Mutations in a nanobody designed against a biotin/lipoyl-binding protein

The target is the biotin/lipoyl-binding protein of a Thermoanaerobaculia bacterium.

Target sequence: MELIARLGERIEKVSIERDGDLYRVRVGERLHEVDARSLGPFVRSLRVDGESHELSVFRHGERGWSVGWAGRTGEVEILDPLEHLAEEAHGAGATRGKSLVRAYMPGRVVSVSVAEGDAVEAGAPLVVLEAMKMQNEIQSERAGTVVRVHVAPGQAVEGGDPLVELE

Starting nanobody, numbered sequentially along the chain: QVQLVESGGGLVQAGGSLRLSCAASGFSLKYYDAYWYRQAPGKEREWVAAISDGGDRTEYADSVKGRFTISRDNAKNTVYLQMNSLKPEDTAVYYCYVFRYAEYWGQGTQVTVSA

Structure prediction before any mutation:
């Protein structure tokens, strides 16, 4: 099975084959052996080349996955190769001067790392959400200035709720 | 051919109850975690409830806790969503979703809650 994984601007071709109880996963040029187990609806235990990792995973939107591990979060889009080719043929959309960072999953705000007026870099922590008993850090995808903070510590949020607006 | 088929949707008055079913064919549900999602008009599909493959762990979105109950009957290859104390904001297309070795989505069933 072939897939395209998109992590921000990074694009990886992923090939997955099942061999008995193991998966052989090729990411770009690298080959990995993976044993995957469910520890619950939102938690997976992966052994990748003999190293164990516990992940939170949350499926959202058309093709999105929120992944938490090691106290961090990441967003991954999974596409089939034809969807990826079709999107490349249509080109990139125009960039606007501001962005709105939204919750990708339901949860509760644990902390807010920014205030209105703050300058942030790409990767800067913005908000920590607790979801499925795991804390996930939501980071800025780009540099900018914080225009508004829509949430406070302790606040419940749903997927798509505004968190932080950048300009 | 692998399929998930939802049923049990319909029109109900606020405060009422519905029970949704999700029947799998072409594969065994007992190996899959199961989930209910819903999509209201003009909104993104949102998660509602989840149940582990063995049925021993359940999770719910805050908006439905205490009102909805997910369950499964692996012998019948079926997942259920009991929806009580329904509100107009629960109006949506409800989707069955399963995930472990692969992911599968049902076609959805409409639930409409009138005031």
């Amino acid at each position: 099975m072939e897939l395209i994984a998109r992590l921000g601007e990074r694009i990886e071709k992923v090939s997955i084959e099942r061999d008995g109880d193991l998966y052989r996963v090729r990411v770009g040029e690298r080959l990995h052996e993976v044993d995957a187990r469910s520890l619950g609806p939102f938690v997976r235990s992966l052994r990748v080349d003999g190293e164990s990792h516990e992940l939170s995973v949350f499926r959202h939107g058309e093709r999105g996955w929120s992944v938490g591990w090691a106290g961090r979060t990441g967003e991954v889009e999974i596409l089939d190769p034809l969807e990826h080719l079709a999107e490349e043929a249509h080109g990139a959309g125009a960039t606007r001067g501001k962005s709105l960072v939204r919750a990708y999953m339901p949860g509760r705000v644990v902390s807010v790392s920014v205030a209105e007026g703050d300058a942030v870099e790409a990767g800067a922590p913005l908000v920590v959400l607790e979801a499925m008993k795991m804390q996930n850090e939501i980071q800025s995808e780009r540099a900018g200035t914080v225009v508004r903070v829509h949430v406070a510590p302790g606040q419940a949020v749903e997927g798509g709720d505004p968190l932080v607006e950048l300009e | 051919q692998v399929q998930l088929v939802e049923s049990g949707g319909g029109l109900v008055q606020a405060g009422g109850s519905l029970r949704l079913s999700c029947a799998a064919s072409g594969f065994s549900l007992k190996y899959y975690d199961a989930y209910w999602y819903r999509q209201a008009p003009g909104k993104e599909r949102e998660w509602v409830a989840a149940i582990s493959d063995g049925g021993d762990r359940t999770e719910y979105a805050d908006s439905v806790k205490g009102r909805f109950t997910i369950s499964r009957d692996n012998a019948k290859n079926t997942v259920y969503l009991q929806m009580n104390s329904l509100k107009p904001e629960d109006t949506a297309v409800y989707y069955c979703y399963v995930f472990r070795y692969a992911e599968y989505w049902g076609q959805g069933t409409q639930v409409t809650v009138s005031a």

All structures and binding effects described here come from computed models of the complex, not from measurements.

1. The starting nanobody is the first template. Mutating its CDR3 phenylalanine 99 to lysine is predicted to destabilize the complex greatly. Phe99 lies against target Arg44 and Trp65, whereas the mutant cannot be placed reliably on the target. Lysine probably fails to replace the flat aromatic surface, and it would bring a positive charge near the arginine.

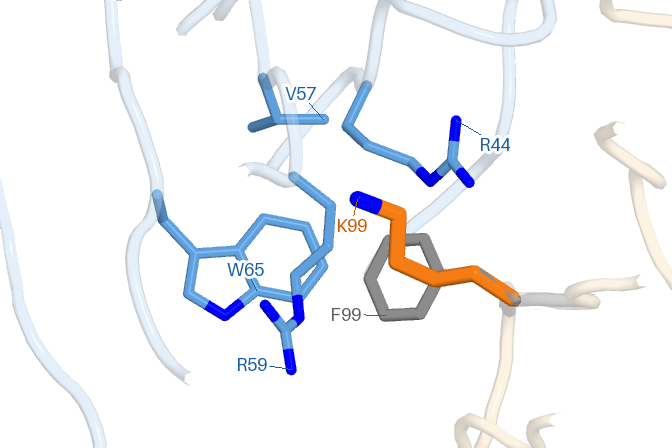
Phenylalanine 99 (gray) to lysine (orange), overlaid on the template's pose, with target Arg44, Val57, Arg59 and Trp65 in blue. In every panel, a dashed line is a polar contact in that particular model; the text goes by what most predictions agree on, which may be fewer bonds.

2. This mutant combines aspartate 33 to serine, tyrosine 35 to proline, isoleucine 51 to glycine and tyrosine 97 to asparagine. Predicted binding is sharply reduced. In the template's CDR1, Asp33 forms a salt bridge with target Arg44, and Tyr35 hydrogen-bonds to the backbone of target Pro41. Ile51 in CDR2 only grazes that proline, while Tyr97 in CDR3 rests on target Arg59. The mutant's binding geometry is uncertain, and no single mutation can be blamed.

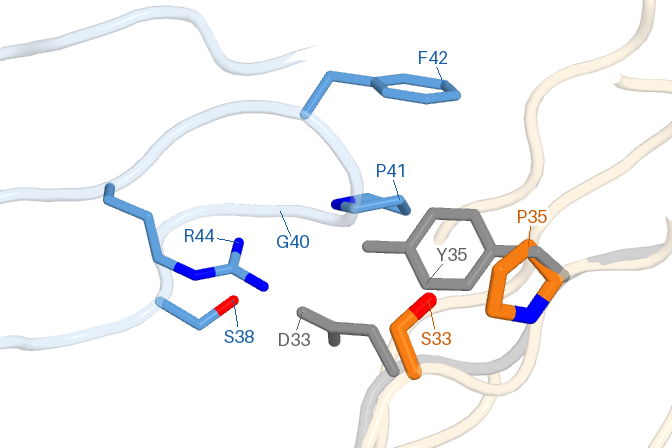
Aspartate 33 to serine and tyrosine 35 to proline, overlaid on the template's pose near target Ser38, Pro41 and Arg44.

3. Tyrosine 101 to arginine, in CDR3, is computed to be highly unfavorable. The tyrosine contacts Arg18 and Tyr23 on the target's strands. No dependable arrangement emerges for the mutant, but loss of the ring and repulsion from target Arg18 are plausible causes.

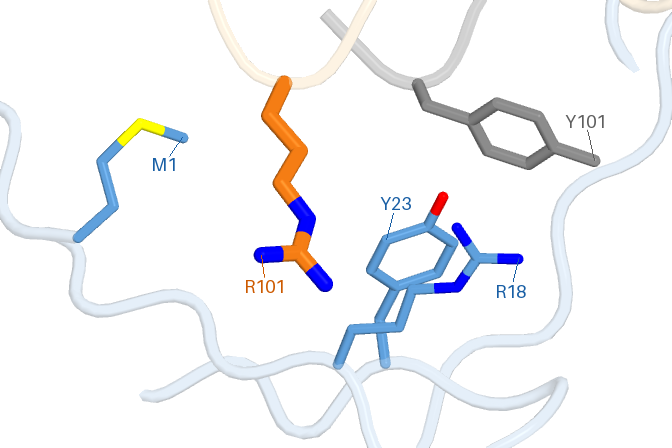
Tyrosine 101 to arginine, overlaid on the template's pose near target Met1, Arg18 and Tyr23.

4. Together, phenylalanine 99 to tyrosine, tyrosine 101 to phenylalanine and alanine 102 to arginine are predicted to stabilize the complex. Binder Tyr99 stays against target Trp65 and now hydrogen-bonds to target Arg44. Binder Phe101 keeps target Tyr23 but trades Arg18 for Met1 and Ile16, nonpolar neighbors that suit a phenyl ring. Unlike the alanine, Arg102 reaches target Met1, and binder Glu103 gains packing against target Arg59 and Trp65. Any of these CDR3 changes may contribute. The mutant becomes the template.

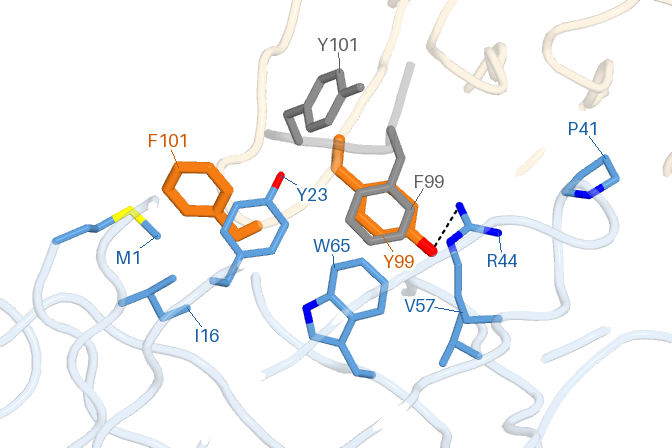
Phenylalanine 99 to tyrosine and tyrosine 101 to phenylalanine, with target Met1, Ile16, Tyr23, Arg44 and Trp65.

5. With tyrosine 97 to leucine, predicted binding is greatly reduced. The template's ring lies against target Arg59, and the mutant has no well-defined placement. An aromatic face can interact favorably with arginine's flat, charged end, which may be why a merely hydrophobic side chain is insufficient.

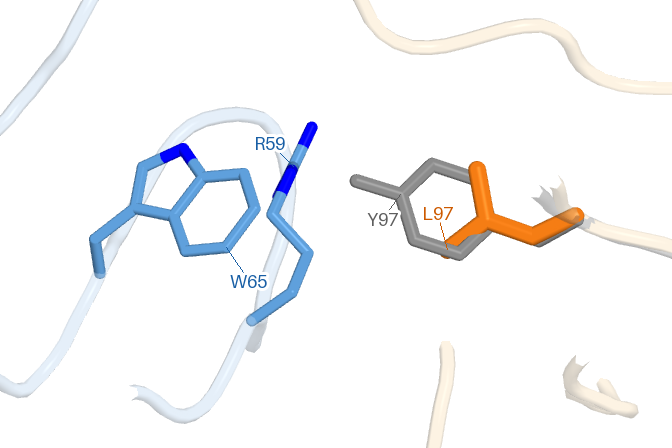
Tyrosine 97 to leucine, overlaid on the template's pose beside target Arg59 and Trp65.

6. Tyrosine 97 to glutamine is predicted to destabilize the complex severely. Glutamine could in principle hydrogen-bond to target Arg59, but the model is too uncertain to assign it contacts. Neither this polar side chain nor the aliphatic leucine replaces tyrosine, suggesting that the ring matters.

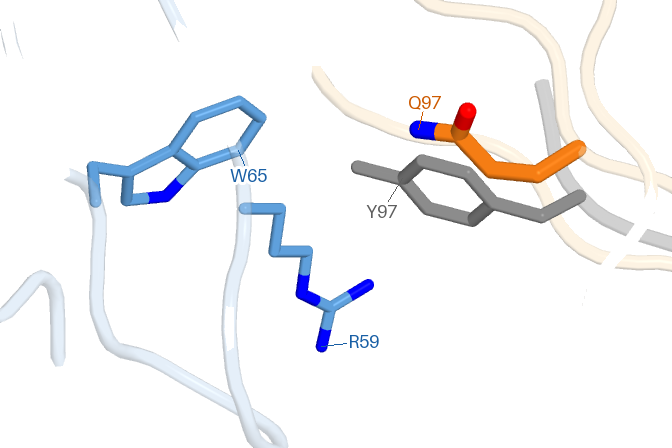
Tyrosine 97 to glutamine, beside target Arg59 and Trp65.

7. The combination of glutamate 59 to proline, tyrosine 97 to phenylalanine and phenylalanine 101 to tyrosine is computed to be very unfavorable. In the template, CDR2 Glu59 touches the target loop residues Phe42 and Met132, while the two rings cover target Arg59 and the patch around target Ile16. The mutant's contacts are unresolved. Proline may distort the binder's backbone, but the removal and addition of ring hydroxyls cannot be assumed harmless.

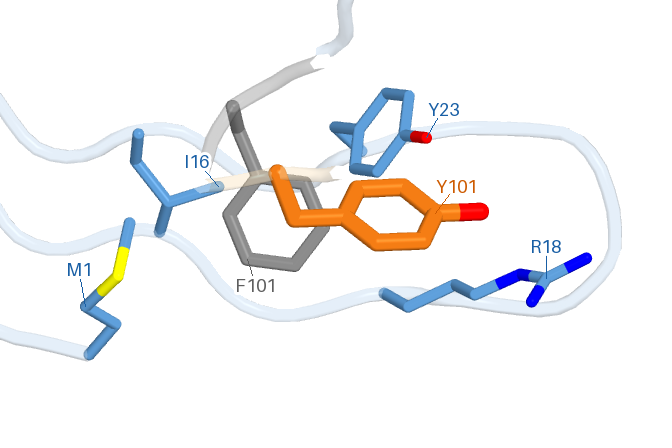
Phenylalanine 101 to tyrosine, overlaid on the template's pose near target Met1, Ile16, Arg18 and Tyr23.

8. Tyrosine 99 to phenylalanine, arginine 100 to leucine and phenylalanine 101 to tyrosine together reduce predicted binding. Binder Phe99 retains target Trp65 but lacks the hydrogen bond to target Arg44, and Leu100 finds no steady partner. Binder Tyr101 only brushes target Met1, giving up Ile16 and Tyr23. Binder Glu103 also loses its packing against target Arg59 and Trp65, so CDR3 appears to fit more loosely overall.

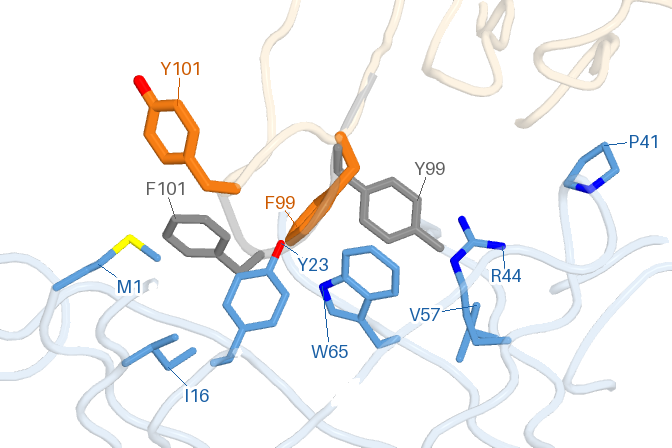
Tyrosine 99 to phenylalanine and phenylalanine 101 to tyrosine, with target Met1, Ile16, Tyr23, Arg44 and Trp65.

9. A mutant carrying arginine 57 to tyrosine, arginine 100 to tyrosine and glutamate 103 to tyrosine has much reduced predicted binding. The template's Arg57, in CDR2, hydrogen-bonds to the backbone of target Leu39, its Arg100 hardly reaches target Tyr23, and its Glu103 forms a salt bridge with target Arg59. Losing that charge pair could be costly, although three simultaneous mutations and an unreliable model leave the cause open.

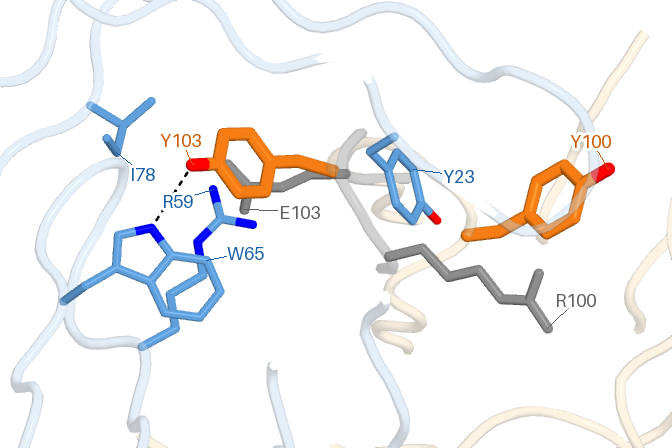
Glutamate 103 to tyrosine and arginine 100 to tyrosine, with target Tyr23, Arg59, Trp65 and Ile78.

10. Aspartate 33 to tyrosine is computed to be strongly unfavorable. This CDR1 aspartate hydrogen-bonds to target Ser38, touches Pro41 and pairs with Arg44, whereas the mutant settles into no clear position. A bulky neutral ring cannot supply the salt bridge and probably fits poorly in a site suited to a short carboxylate.

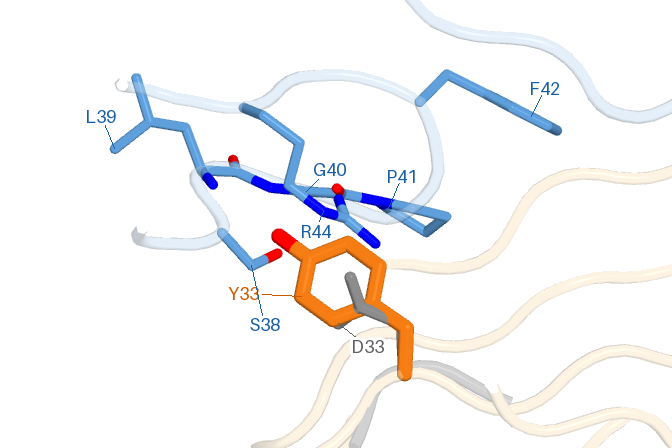
Aspartate 33 to tyrosine, overlaid on the template's pose near target Ser38, Pro41 and Arg44.

11. Serine 52 to asparagine, tyrosine 99 to phenylalanine, phenylalanine 101 to tyrosine and arginine 102 to lysine are jointly predicted to destabilize the complex greatly. The template's Ser52 sits against target Pro41 and its Arg102 against target Met1; the mutant's contacts cannot be established. The mutations at 99 and 101 repeat those of mutant 8, again without being isolated. Chemically conservative substitutions can evidently be disruptive in combination.

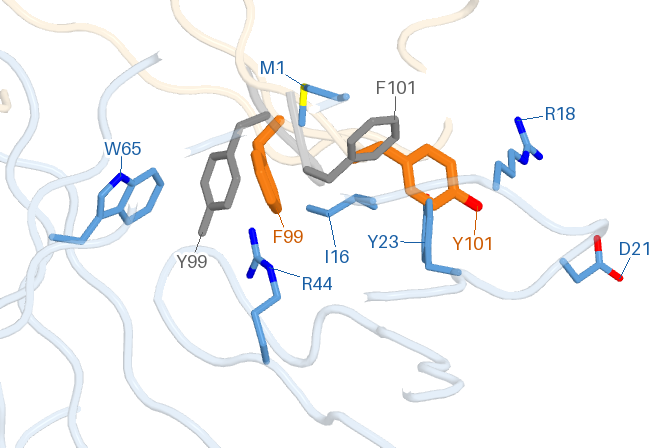
Phenylalanine 101 to tyrosine and tyrosine 99 to phenylalanine, overlaid on the template's pose near target Met1, Ile16, Tyr23, Arg44 and Trp65.

12. Aspartate 33 to arginine is combined with tyrosine 97 to serine and phenylalanine 101 to glutamine. Predicted binding is severely reduced, and no trustworthy geometry results. The acidic partner of target Arg44 becomes a like charge, and the rings facing target Arg59 and Tyr23 disappear. Each could contribute, since all three binder positions are sensitive to single mutations.

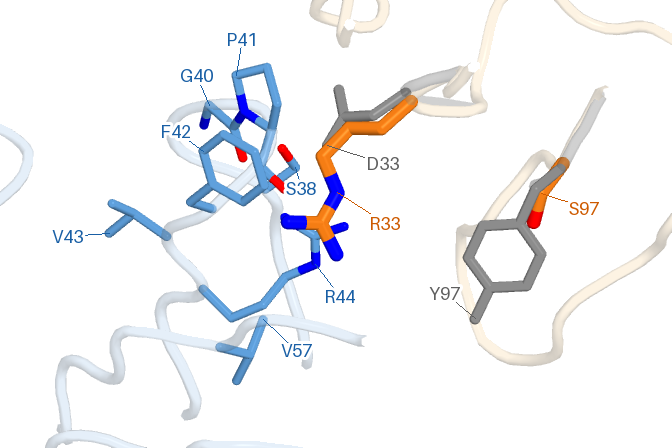
Aspartate 33 to arginine and tyrosine 97 to serine, overlaid on the template's pose near target Ser38, Pro41, Arg44 and Val57.

13. Arginine 100 to aspartate improves predicted binding. The CDR3 arginine makes only glancing contact with target Tyr23, whereas the aspartate forms a salt bridge with target Arg18. Reversing the charge apparently turns a nearly idle position into a complement to this basic part of the target. The mutant becomes the template.

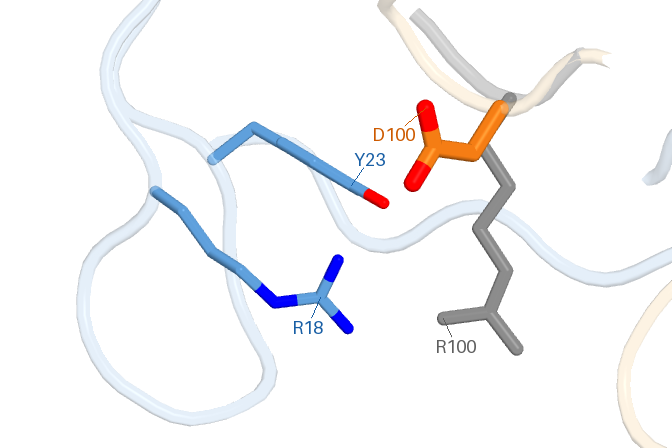
Arginine 100 to aspartate, with target Arg18 and Tyr23.

14. Alanine 50 to tyrosine, in CDR2, is computed to be highly unfavorable. The alanine's methyl group fits against target Pro41 and Phe42, while the tyrosine meets Gly40 and Pro41. Binder Glu59 gains contact with that proline, but binder Asp33 loses both the proline and its salt bridge to target Arg44. Framework Tyr37 also loses its hydrogen bond to the backbone of target Arg59. The large ring seems to push the surfaces out of register.

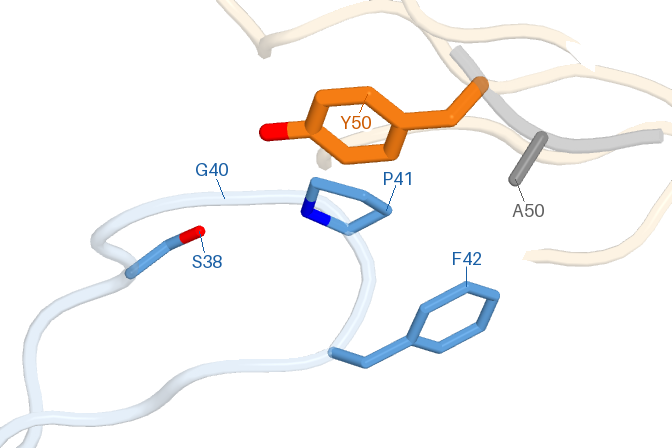
Alanine 50 to tyrosine, with target Ser38, Gly40, Pro41 and Phe42.

15. This mutant combines aspartate 53 to serine, arginine 57 to tyrosine, tyrosine 99 to tryptophan and phenylalanine 101 to tyrosine. The set is computed to be favorable. Binder Trp99 gives up a hydrogen bond but spreads across target Arg44, Val57 and Trp65. Binder Tyr57 rests on target Pro41, replacing arginine's bond to the target backbone. Position 101 keeps its partners, and position 53 has no steady contact before or after. Hydrogen bonds from binder Tyr35 to target Arg44 and from the binder's Ser63 backbone to target Glu158 are lost. Broader packing may outweigh these losses, though no single mutation can be credited. All four pass into the template.

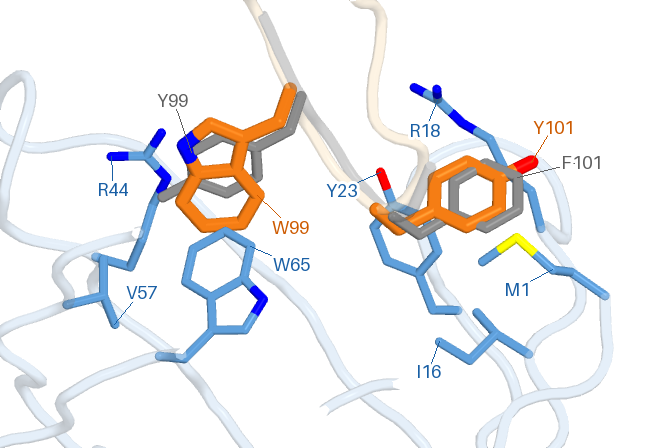
Phenylalanine 101 to tyrosine and tyrosine 99 to tryptophan, with target Met1, Ile16, Tyr23, Arg44, Val57 and Trp65.

16. Tyrosine 57 to phenylalanine leaves predicted binding essentially unchanged. The new ring keeps target Pro41 and also reaches target Phe42 and Met132. The hydroxyl therefore seems dispensable, but the added contacts bring no clear benefit. The template retains Tyr57.

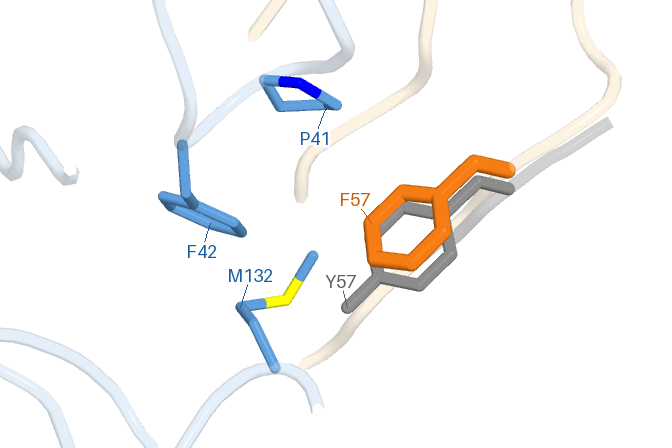
Tyrosine 57 to phenylalanine, with target Pro41, Phe42 and Met132.

17. Tryptophan 99 to leucine is predicted to destabilize the complex. Leucine still touches target Trp65 but no longer reaches target Arg44 or Val57. Its smaller, branched side chain probably cannot span the surface that the indole ring covers, so the template keeps Trp99.

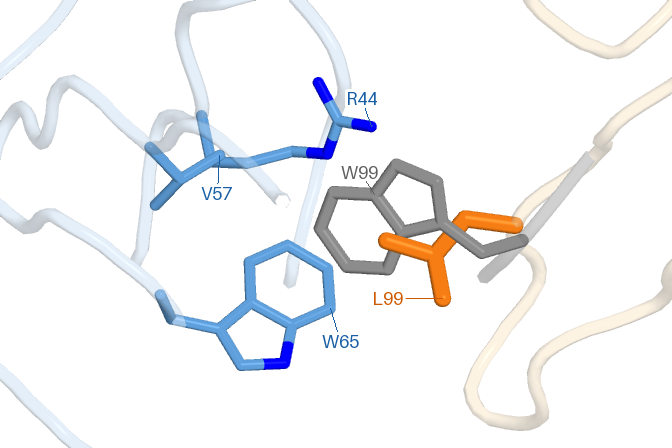
Tryptophan 99 to leucine, with target Arg44, Val57 and Trp65.

The best design is mutant 15, whose predicted binding is greatly improved over the start and whose interface is modelled with confidence. It carries aspartate 53 to serine, arginine 57 to tyrosine, phenylalanine 99 to tryptophan, arginine 100 to aspartate and alanine 102 to arginine. Position 101 has returned to tyrosine.

Final sequence: QVQLVESGGGLVQAGGSLRLSCAASGFSLKYYDAYWYRQAPGKEREWVAAISSGGDYTEYADSVKGRFTISRDNAKNTVYLQMNSLKPEDTAVYYCYVWDYREYWGQGTQVTVSA

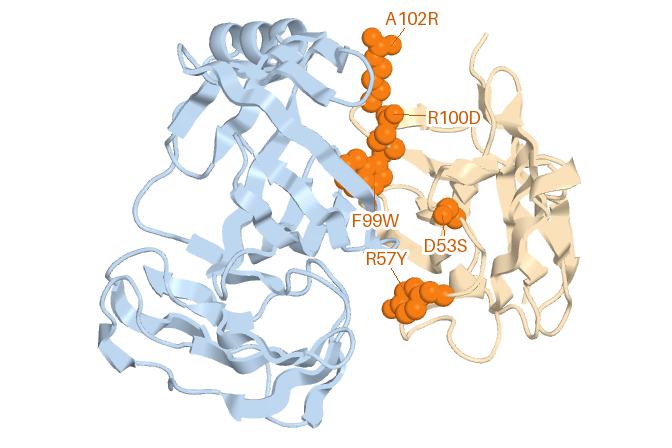
The final complex, with the target in pale blue, the binder in pale orange and side chains that differ from the start as orange spheres.

The predictions favor a binder that meets the arginines on this target's strands with acids and aromatic rings. Binder Asp33, Asp100 and Glu103 pair with target Arg44, Arg18 and Arg59, respectively, and binder Tyr97 lies against the last of these. Position 99 calls for a broad aromatic side chain over target Arg44, Val57 and Trp65. At position 101, either phenylalanine or tyrosine can cover target Met1, Ile16 and Tyr23, depending on the neighboring binder residues.

Around the target's Pro41 and Phe42 loop, the favored design keeps a small residue at binder position 50, alongside Tyr35, framework Trp47 and either tyrosine or phenylalanine at 57. The predictions argue against bulk at binder positions 33 and 50, positive charge at 99 through 101, and replacing the rings at 97, 99 or 101 with nonaromatic side chains.